# A helical minibinder for a DUF3368 domain protein

The target was a DUF3368 domain-containing protein, or possibly one domain of it. The binding site was a largely helical surface with exposed hydrophobic side chains, bordered by charged residues, loops and a strand.

Target sequence: MGKIETAISNSGPLIHLSQIESFGLLGIIKNIYITKEVFDEVCSFSLPGSKEVKKSSNIKVKDLNYKAKDLSRLISDKYSLDLGEATSISLAKQEKINLFLTDDLSAKVVAKEFGLQVHGSIGIILRAFRVGVLKKQDVIRSVQNLHKKSSMFITADLISYVIKQIEKA

Starting binder, 83 residues: NEEEEEEEIERLLARFVDNPDDSEIFEELVERGAENPKVDHILLAAIREYSSENREIARALRRILQAIQAEQEIKSFLKEDEQ

Modelled complex:
């Protein structure tokens, strides 16, 4: 219910949601496209999320055409982004998909410059609450787990702030 | 007006770099960043400048940027409920 049609994802949300045992929340999105570079990052080294990415019918690897490859090099050079981030932004432009999922602070700033709507793992958790997949207490626990169980660089103070704002809603 | 606000943000950032434990400066930067997207770019540039010179400062600046982006997620979520 309330499905989002298609998004491009970087590796961060795939890894972090797997680490907090919440990869299934990505099911609120009908189609998720990832680049070969993102797939290789998660799956070639068996990072958290590797098994889920390989099993998920809603996650598809998409190739970049030559124009998008050139754009990704320009983005990487100009903004000092990792290849996964740069290729993901280029894929979004190639496919004319506006929704981009990333937890990388720099990639969020850059993607907004390219006119993309950007959300991280927190945004996915909040959307899951809106569509009724999570209750408020589950949202709070999931946000706490991003600090306690995931490799996401996020402080306890920020998590406390976010929880305080969610509780006031 | 916009140029004056950007100059004030840069001065506030300089004060934060001098005293990264100051919670009032932290909160002011987050509040302004939620309303002015130029704050994100200023912070990103500063993070890159300090990453090799002072990792503690670069980490402190990342916390501000994280807070701004988290606030944007929450405000977007709350605004959707009103509509």
């Amino acid at each position: 219910m309330g499905k989002i049609e298609t998004a491009i994802s970087n590796s961060g949300p795939l890894i972090h949601l797997s680490q907090i045992e919440s990869f299934g929340l990505l099911g609120i999105i009908k189609n998720i496209y990832i680049t070969k570079e993102v797939f290789d990052e998660v799956c070639s080294f068996s990072l958290p999320g590797s098994k889920e990415v390989k099993k998920s019918s809603n996650i598809k690897v998409k190739d970049l055409n030559y124009k998008a490859k050139d754009l990704s090099r320009l983005i990487s050079d100009k903004y000092s982004l990792d290849l996964g981030e740069a290729t993901s932004i280029s894929l979004a432009k190639q496919e004319k998909i506006n929704l981009f999922l990333t937890d990388d602070l720099s990639a969020k700033v850059v993607a907004k410059e390219f006119g993309l709507q950007v959300h991280g793992s927190i945004g996915i958790i909040l959307r899951a609450f809106r569509v009724g997949v999570l209750k408020k207490q589950d949202v709070i626990r999931s946000v706490q787990n991003l600090h306690k169980k995931s490799s996401m660089f996020i402080t306890a103070d920020l998590i406390s702030y976010v929880i305080k704002q969610i509780e006031k809603a | 007006n916009e140029e004056e606000e950007e100059e004030e943000i840069e001065r506030l950032l300089a004060r934060f770099v001098d005293n990264p434990d100051d919670s009032e400066i932290f909160e002011e930067l987050v509040e302004r960043g939620a309303e002015n997207p130029k704050v994100d770019h200023i912070l990103l540039a500063a993070i890159r400048e300090y990453s090799s010179e002072n990792r503690e400062i670069a980490r402190a600046l990342r916390r501000i940027l994280q807070a701004i982006q988290a606030e944007q997620e929450i405000k977007s979520f709350l605004k959707e409920d009103e509509q």

The binder's third helix lay against target Ser106, Val109 and Glu113, while its fourth ran from target Leu105 past Leu158 and His119 to Arg130. Nothing was measured in the lab: a prediction model computed every structure, and its interface score decided every outcome. Each round edited the working design, the best one up to that point.

## The fourth helix and its tail

Round 1 made four binder edits: tryptophan in place of Gln69, phenylalanine in place of Ile74, valine in place of Phe77 and tryptophan in place of Asp81. The variant ranked worse and was dropped. Trp69 reached target residues 102–104 but lacked glutamine's hydrogen bond to the Leu105 backbone. Phe74 traded target Val162 for Ile166, and Val77 no longer packed against Phe129 or Arg130. Trp81 found a broad new surface around target His119 but gave up the salt bridge to Arg130. The added surface apparently did not repay these losses.

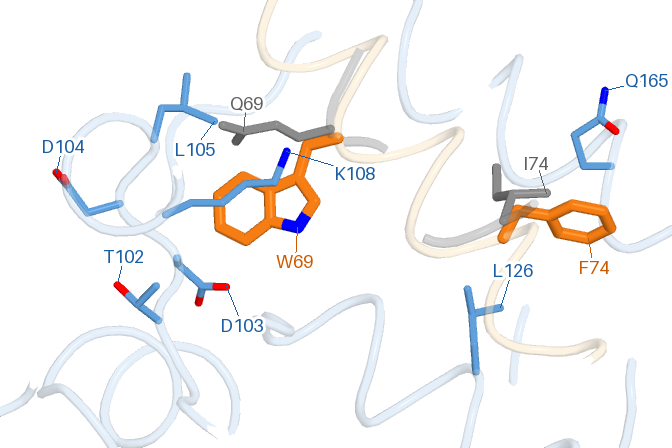
Tryptophan in place of binder Gln69 and phenylalanine in place of Ile74 (old side chains gray, new ones orange), with target Leu105, Lys108 and Gln165 in blue. Here and below, any dashes link polar atoms that lie close in one sampled model; the description keeps to bonds found in a majority of the models.

Round 2 put phenylalanine in place of binder Leu65 and serine in place of Glu80, and was far inferior by the score. Phe65 added target Val109 to its contact with Leu105, but binder Gln69, a helical turn away, lost its hold on Leu105. The short, neutral Ser80 could not keep the salt bridge and only grazed target Arg130.

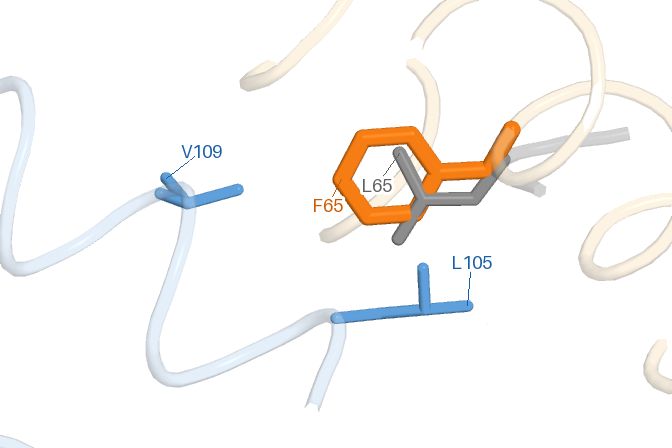
Phenylalanine in place of binder Leu65, with target Leu105 and Val109.

Round 3 again used phenylalanine in place of Leu65, now with aspartate in place of Glu80. This pair was predicted to diminish binding sharply, so the starting design stayed. Asp80 retained the charge and touched target Arg130, with a backbone hydrogen bond but no salt bridge. Binder Gln69 again left target Leu105. Crowding by Phe65 was a plausible shared cause, although both variants also lost the salt bridge.

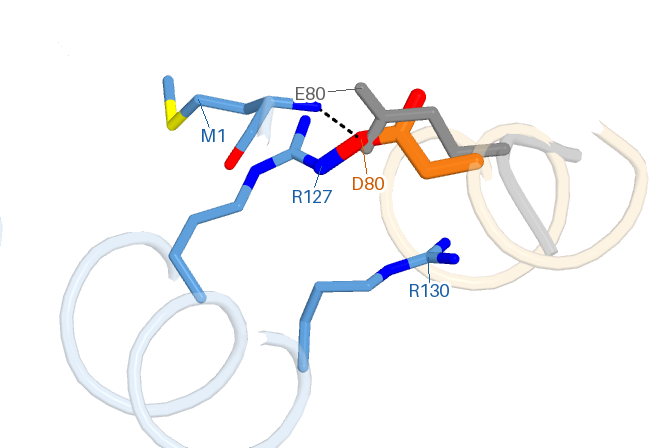
Aspartate in place of binder Glu80, with target Met1, Arg127 and Arg130.

Round 4 introduced asparagine in place of binder Gln66 and phenylalanine in place of Gln69. It ranked better and became the working design. The shorter Asn66 kept the hydrogen bond to the target's Phe153 backbone and also packed against that residue. Phe69 gave up a hydrogen bond to target Leu105 but spread across Leu105, Lys108, Val109 and Lys112. Lysine's long hydrocarbon stem can support an aromatic ring, which may explain the fit, though neither edit was tried alone.

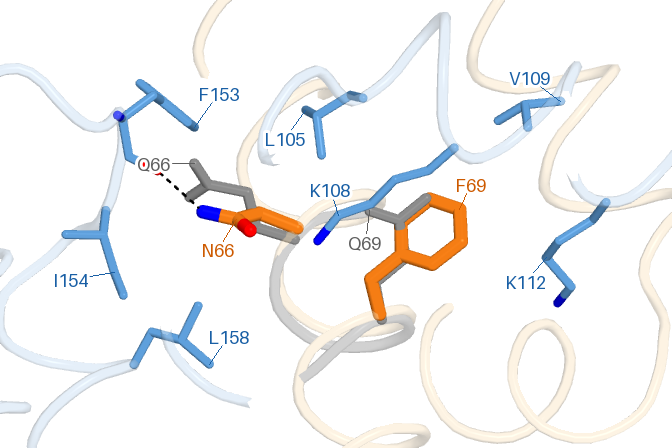
Asparagine in place of binder Gln66 and phenylalanine in place of Gln69, with target Leu105, Lys108, Val109, Lys112 and Phe153.

## Across the target's 105–130 surface

In round 5, alanine in place of binder Asp40 and tyrosine in place of Phe77 left the ranking about level, and neither was kept. Ala40 lost a salt bridge to target Lys112 and only brushed Val109. Tyr77 reproduced phenylalanine's contacts with target Leu126, Phe129 and Arg130. The salt bridge therefore seemed dispensable, unless the tyrosine masked its loss.

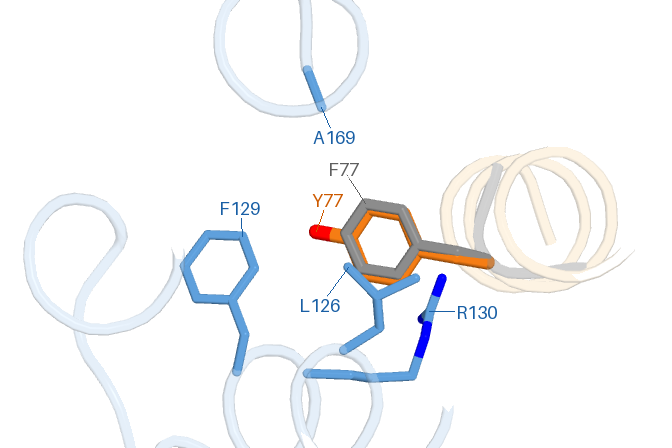
Tyrosine in place of binder Phe77, with target Leu126, Phe129 and Arg130.

Round 6, with asparagine in place of binder Asp40 and methionine in place of Glu73, ranked worse. Asn40 still touched target Val109 but had no charge to pair with Lys112. Glu73 had hydrogen-bonded to target His119 and the Gly120 backbone, whereas methionine packed against Ile122 and Leu126. Binder Glu71 also lost its bond to target Tyr161. Since round 5 had tolerated losing Asp40, the edit at 73 was the likelier cause.

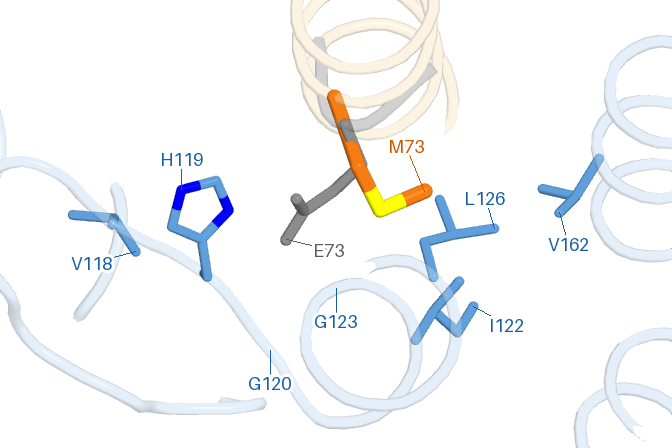
Methionine in place of binder Glu73, with target His119, Gly120, Ile122 and Leu126.

Round 7 combined phenylalanine in place of binder Asn66 with asparagine in place of Glu73. By the score it was far inferior. Phe66 reached target Met152, but its ring could not replace the amide's hydrogen bond to Phe153, and binder Ala70 came off target Leu158. Asn73 bonded to target His119 but not Gly120, probably being too short. Both edits thus removed a bond to the target's backbone.

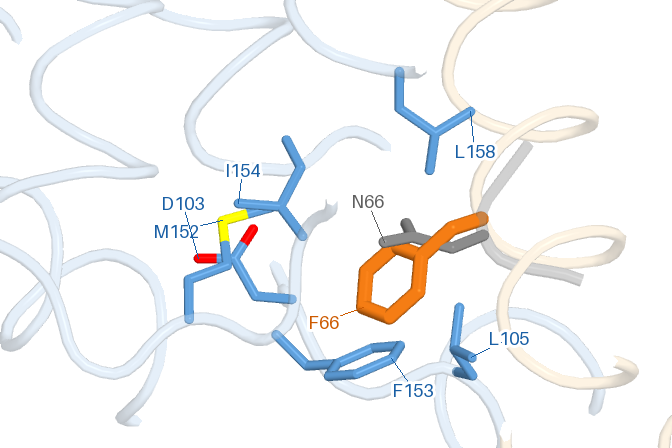
Phenylalanine in place of binder Asn66, with target Leu105, Met152, Phe153 and Leu158.

## The fourth helix along target Phe153 to Ile166

Round 8 placed tyrosine in place of binder Arg63 and phenylalanine in place of Ile74, and ranked far below the working design. Tyr63 only skimmed target Thr155, where arginine had packed. Phe74 added target Leu126 and Ile166 to isoleucine's partners, yet binder Asn66 lost its packing against target Phe153 and Ala70 left Leu158. The larger rings may have propped the helix away from the surface.

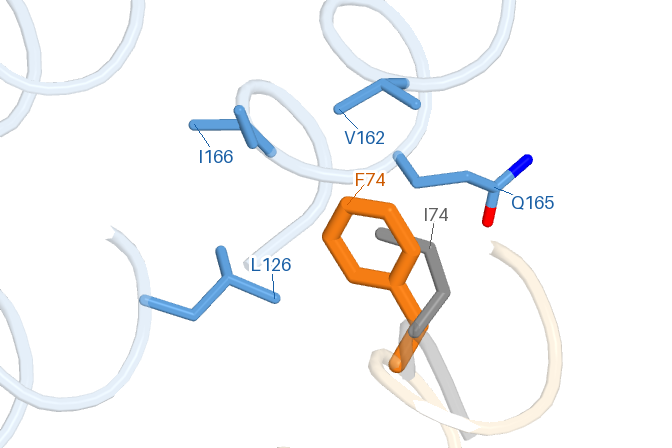
Phenylalanine in place of binder Ile74, with target Leu126, Val162, Gln165 and Ile166.

## The central contacts and the third helix

For round 9 the edits were leucine in place of binder Phe69 and glutamine in place of Glu73. Predicted binding diminished greatly. Leucine covered target Leu105 and Lys108 but missed Val109 and Lys112. Glutamine, though nearly glutamate's shape, made only glancing contacts and no hydrogen bonds, suggesting that the carboxylate mattered. Binder Asn66 also lost its bond to target Phe153.

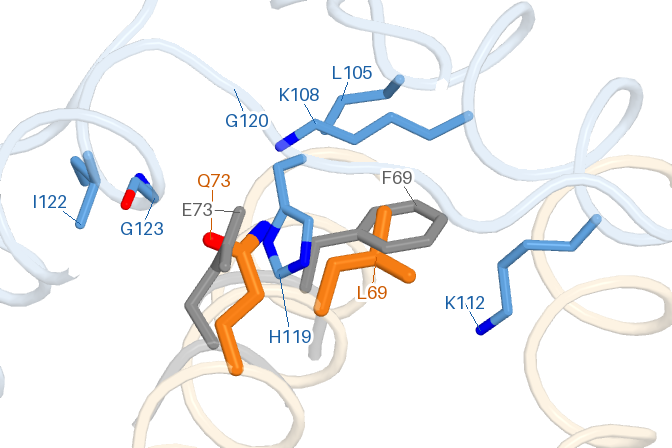
Glutamine in place of binder Glu73 and leucine in place of Phe69, with target Leu105, Lys108, His119 and Gly120.

Round 10 had serine in place of binder Arg48 and isoleucine in place of Glu73, and ranked much worse. Arginine had reached from the third helix to hydrogen-bond with the target's Tyr79 backbone and Ser106; serine made no lasting contact. Ile73 lost glutamate's bonds and scarcely met target Leu126. Binder residues 62, 63 and 66 lost contacts too, as though the whole helix had loosened.

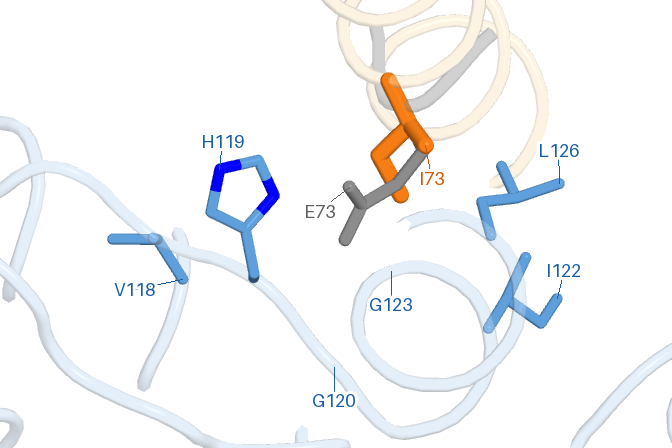
Isoleucine in place of binder Glu73, with target His119, Gly120 and Leu126.

Round 11 tried lysine in place of binder Arg48 and leucine in place of Ala67. The result was inferior by the score. Lysine kept the bond to target Tyr79 but not to Ser106, perhaps because one amine cannot span partners as a guanidinium group can. Alanine had only brushed target Leu158; Leu67 settled against Tyr161, and binder Glu71 lost its hydrogen bond to that tyrosine.

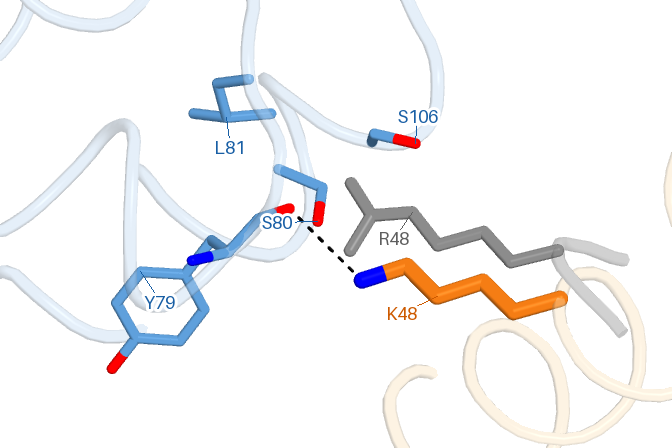
Lysine in place of binder Arg48, with target Tyr79 and Ser106.

Round 12 trimmed the binder's fourth helix with isoleucine in place of Phe69, glycine in place of Glu71, valine in place of Ile74 and valine in place of Leu78. It ranked far worse. Like leucine, Ile69 missed target Val109 and Lys112, and Gly71 could not bond to Tyr161. Val74 still packed against target Val162 and Gln165, while position 78 remained marginal. New polar contacts from binder Glu73 did not compensate. Glycine and β-branched residues also tend to weaken helices, which may have contributed.

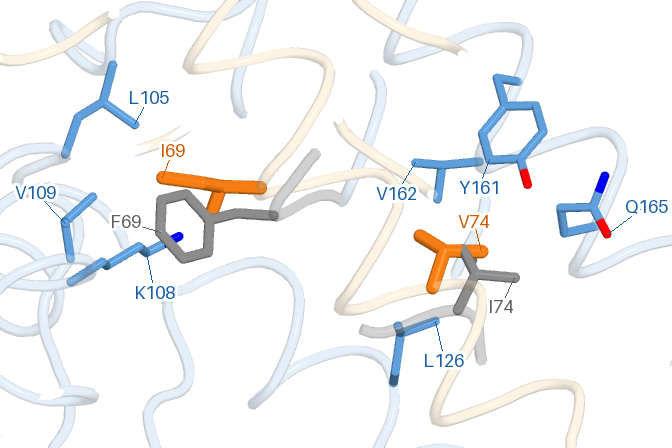
Isoleucine in place of binder Phe69 and valine in place of Ile74, with target Leu105, Lys108, Val162 and Gln165.

Round 13 brought phenylalanine in place of binder Leu44, methionine in place of Arg48, histidine in place of Arg62 and leucine in place of Glu73. The set was predicted to diminish binding severely. Phe44 extended to target Tyr79 and Val110, but binder Asp40 and His41 came away from Val109, possibly pushed by the ring. Met48 and His62 kept only faint contacts. Leu73, much like methionine earlier, exchanged hydrogen bonds for packing near target Ile122 and Leu126.

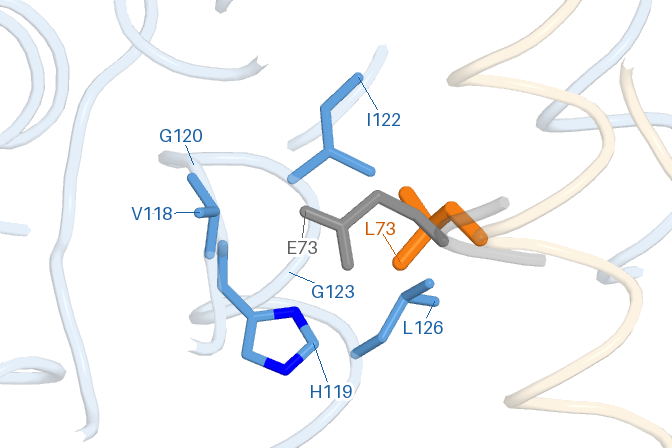
Leucine in place of binder Glu73, with target His119, Gly120, Ile122 and Leu126.

## Along the length of the fourth helix

Round 14 used glutamate in place of binder Arg62 and tryptophan in place of Ala70, and ranked worse. Glu62 kept target Leu105 but lost Phe153. Alanine had touched just target Leu158, while Trp70 reached into a hydrophobic pocket including Ile122, Leu146 and Val162. Binder Asn66 lost target Leu158, but the contacts did not clearly explain the decline.

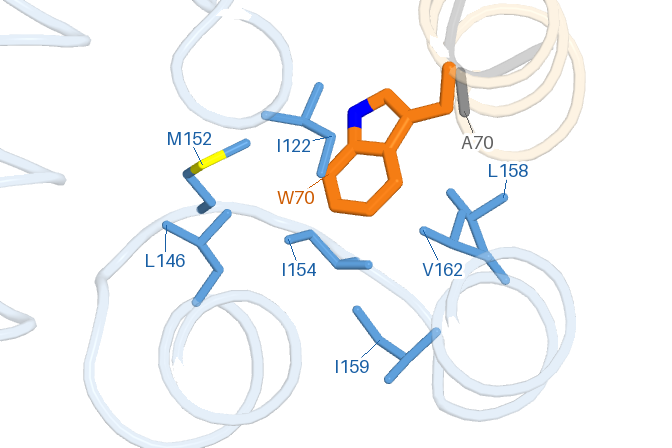
Tryptophan in place of binder Ala70, with target Ile122, Leu146, Leu158 and Val162.

Round 15 carried alanine in place of binder Glu7, valine in place of Ala70, tyrosine in place of Ser76 and tyrosine in place of Phe77. It was superior by the score and became the working design. Position 7, in the first helix, made no stable target contact either way, and Val70 stayed on target Leu158. Where serine had grazed target His119, Tyr76 packed against Met1 and His119 and hydrogen-bonded to Gln117. Tyr77 shifted from target Phe129 and Arg130 toward Met1, His119, Gly123 and Arg127, keeping Leu126.

Binder Leu78 and Lys79 also engaged target Gln165, while Glu73 lost its bond to His119 but held Gly120. Tyr77 had not shifted this way in round 5, so its new seat probably depended on the accompanying edits.

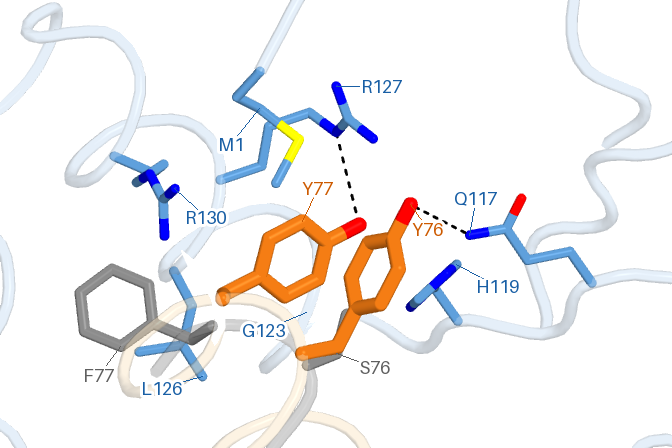
Tyrosine in place of binder Phe77 and of Ser76, with target Met1, Gln117, His119, Leu126 and Arg127.

Round 16 put glutamate in place of binder Arg59 and glutamine in place of Arg63. The ranking was essentially unchanged, and the edits were not adopted. The new side chains packed against target Phe153 and Thr155 respectively, as the arginines had, suggesting that these contacts did not require positive charge.

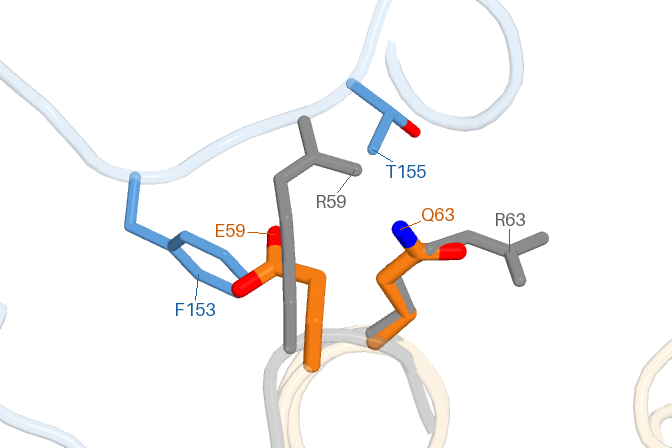
Glutamine in place of binder Arg63 and glutamate in place of Arg59, with target Phe153 and Thr155.

Round 17 had valine in place of binder Asp40, lysine in place of Arg63, histidine in place of Asn66 and methionine in place of Tyr77. It ranked far worse. Val40 lost the salt bridge to target Lys112, Lys63 stayed on Thr155, and His66 kept the Phe153 bond while adding packing. Met77 lost target Met1 and Gly123. The third helix also loosened, with binder His41, Leu44 and Arg48 each losing a contact, though no single edit could be blamed.

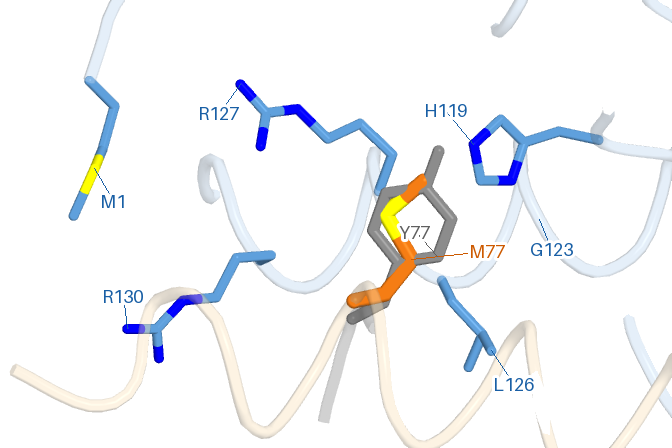
Methionine in place of binder Tyr77, with target Met1, His119, Gly123, Leu126 and Arg127.

## The resulting interface

The best design came from round 15 and carried Ala7, Asn66, Phe69, Val70, Tyr76 and Tyr77. It ranked far better than the start, with a confidently predicted interface.

Final sequence: NEEEEEAEIERLLARFVDNPDDSEIFEELVERGAENPKVDHILLAAIREYSSENREIARALRRILNAIFVEQEIKYYLKEDEQ

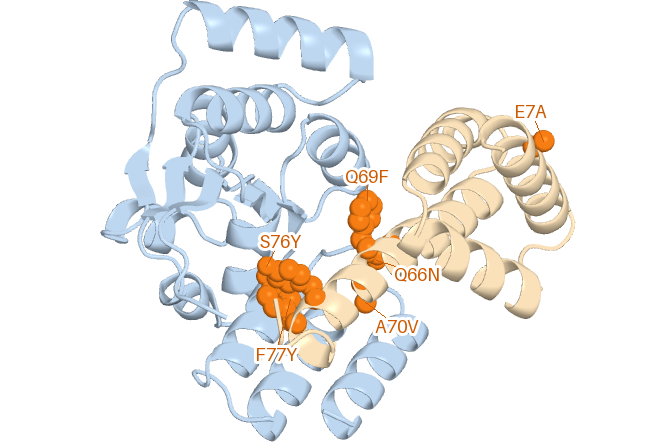
The whole final complex, with the target pale blue, the binder pale orange and side chains that differ from the start as orange spheres.

## What the target wants from a binder

Because edits always came in groups, the preferences at individual positions were inferences. On the fourth helix, the predictions favored phenylalanine at binder 69 across target Leu105, Lys108, Val109 and Lys112, and a small amide at 66 bonding to the Phe153 backbone. They favored glutamate at 73 for the target's Gly120 backbone, glutamate at 71 for Tyr161, and tyrosines at 76 and 77 around His119. On the third helix, they favored arginine at 48 reaching target Tyr79. Modest aliphatic side chains suited binder 44, 65, 70 and 74, while 40, 59 and 63 appeared more tolerant.

The predictions argued against large rings at binder 44, 65, 66, 70 and 74, against leucine or isoleucine at 69, and against replacing Glu73 or Arg48. Extra hydrophobic contact tended to rank worse when it came at the cost of a neighbor's packing or a hydrogen bond.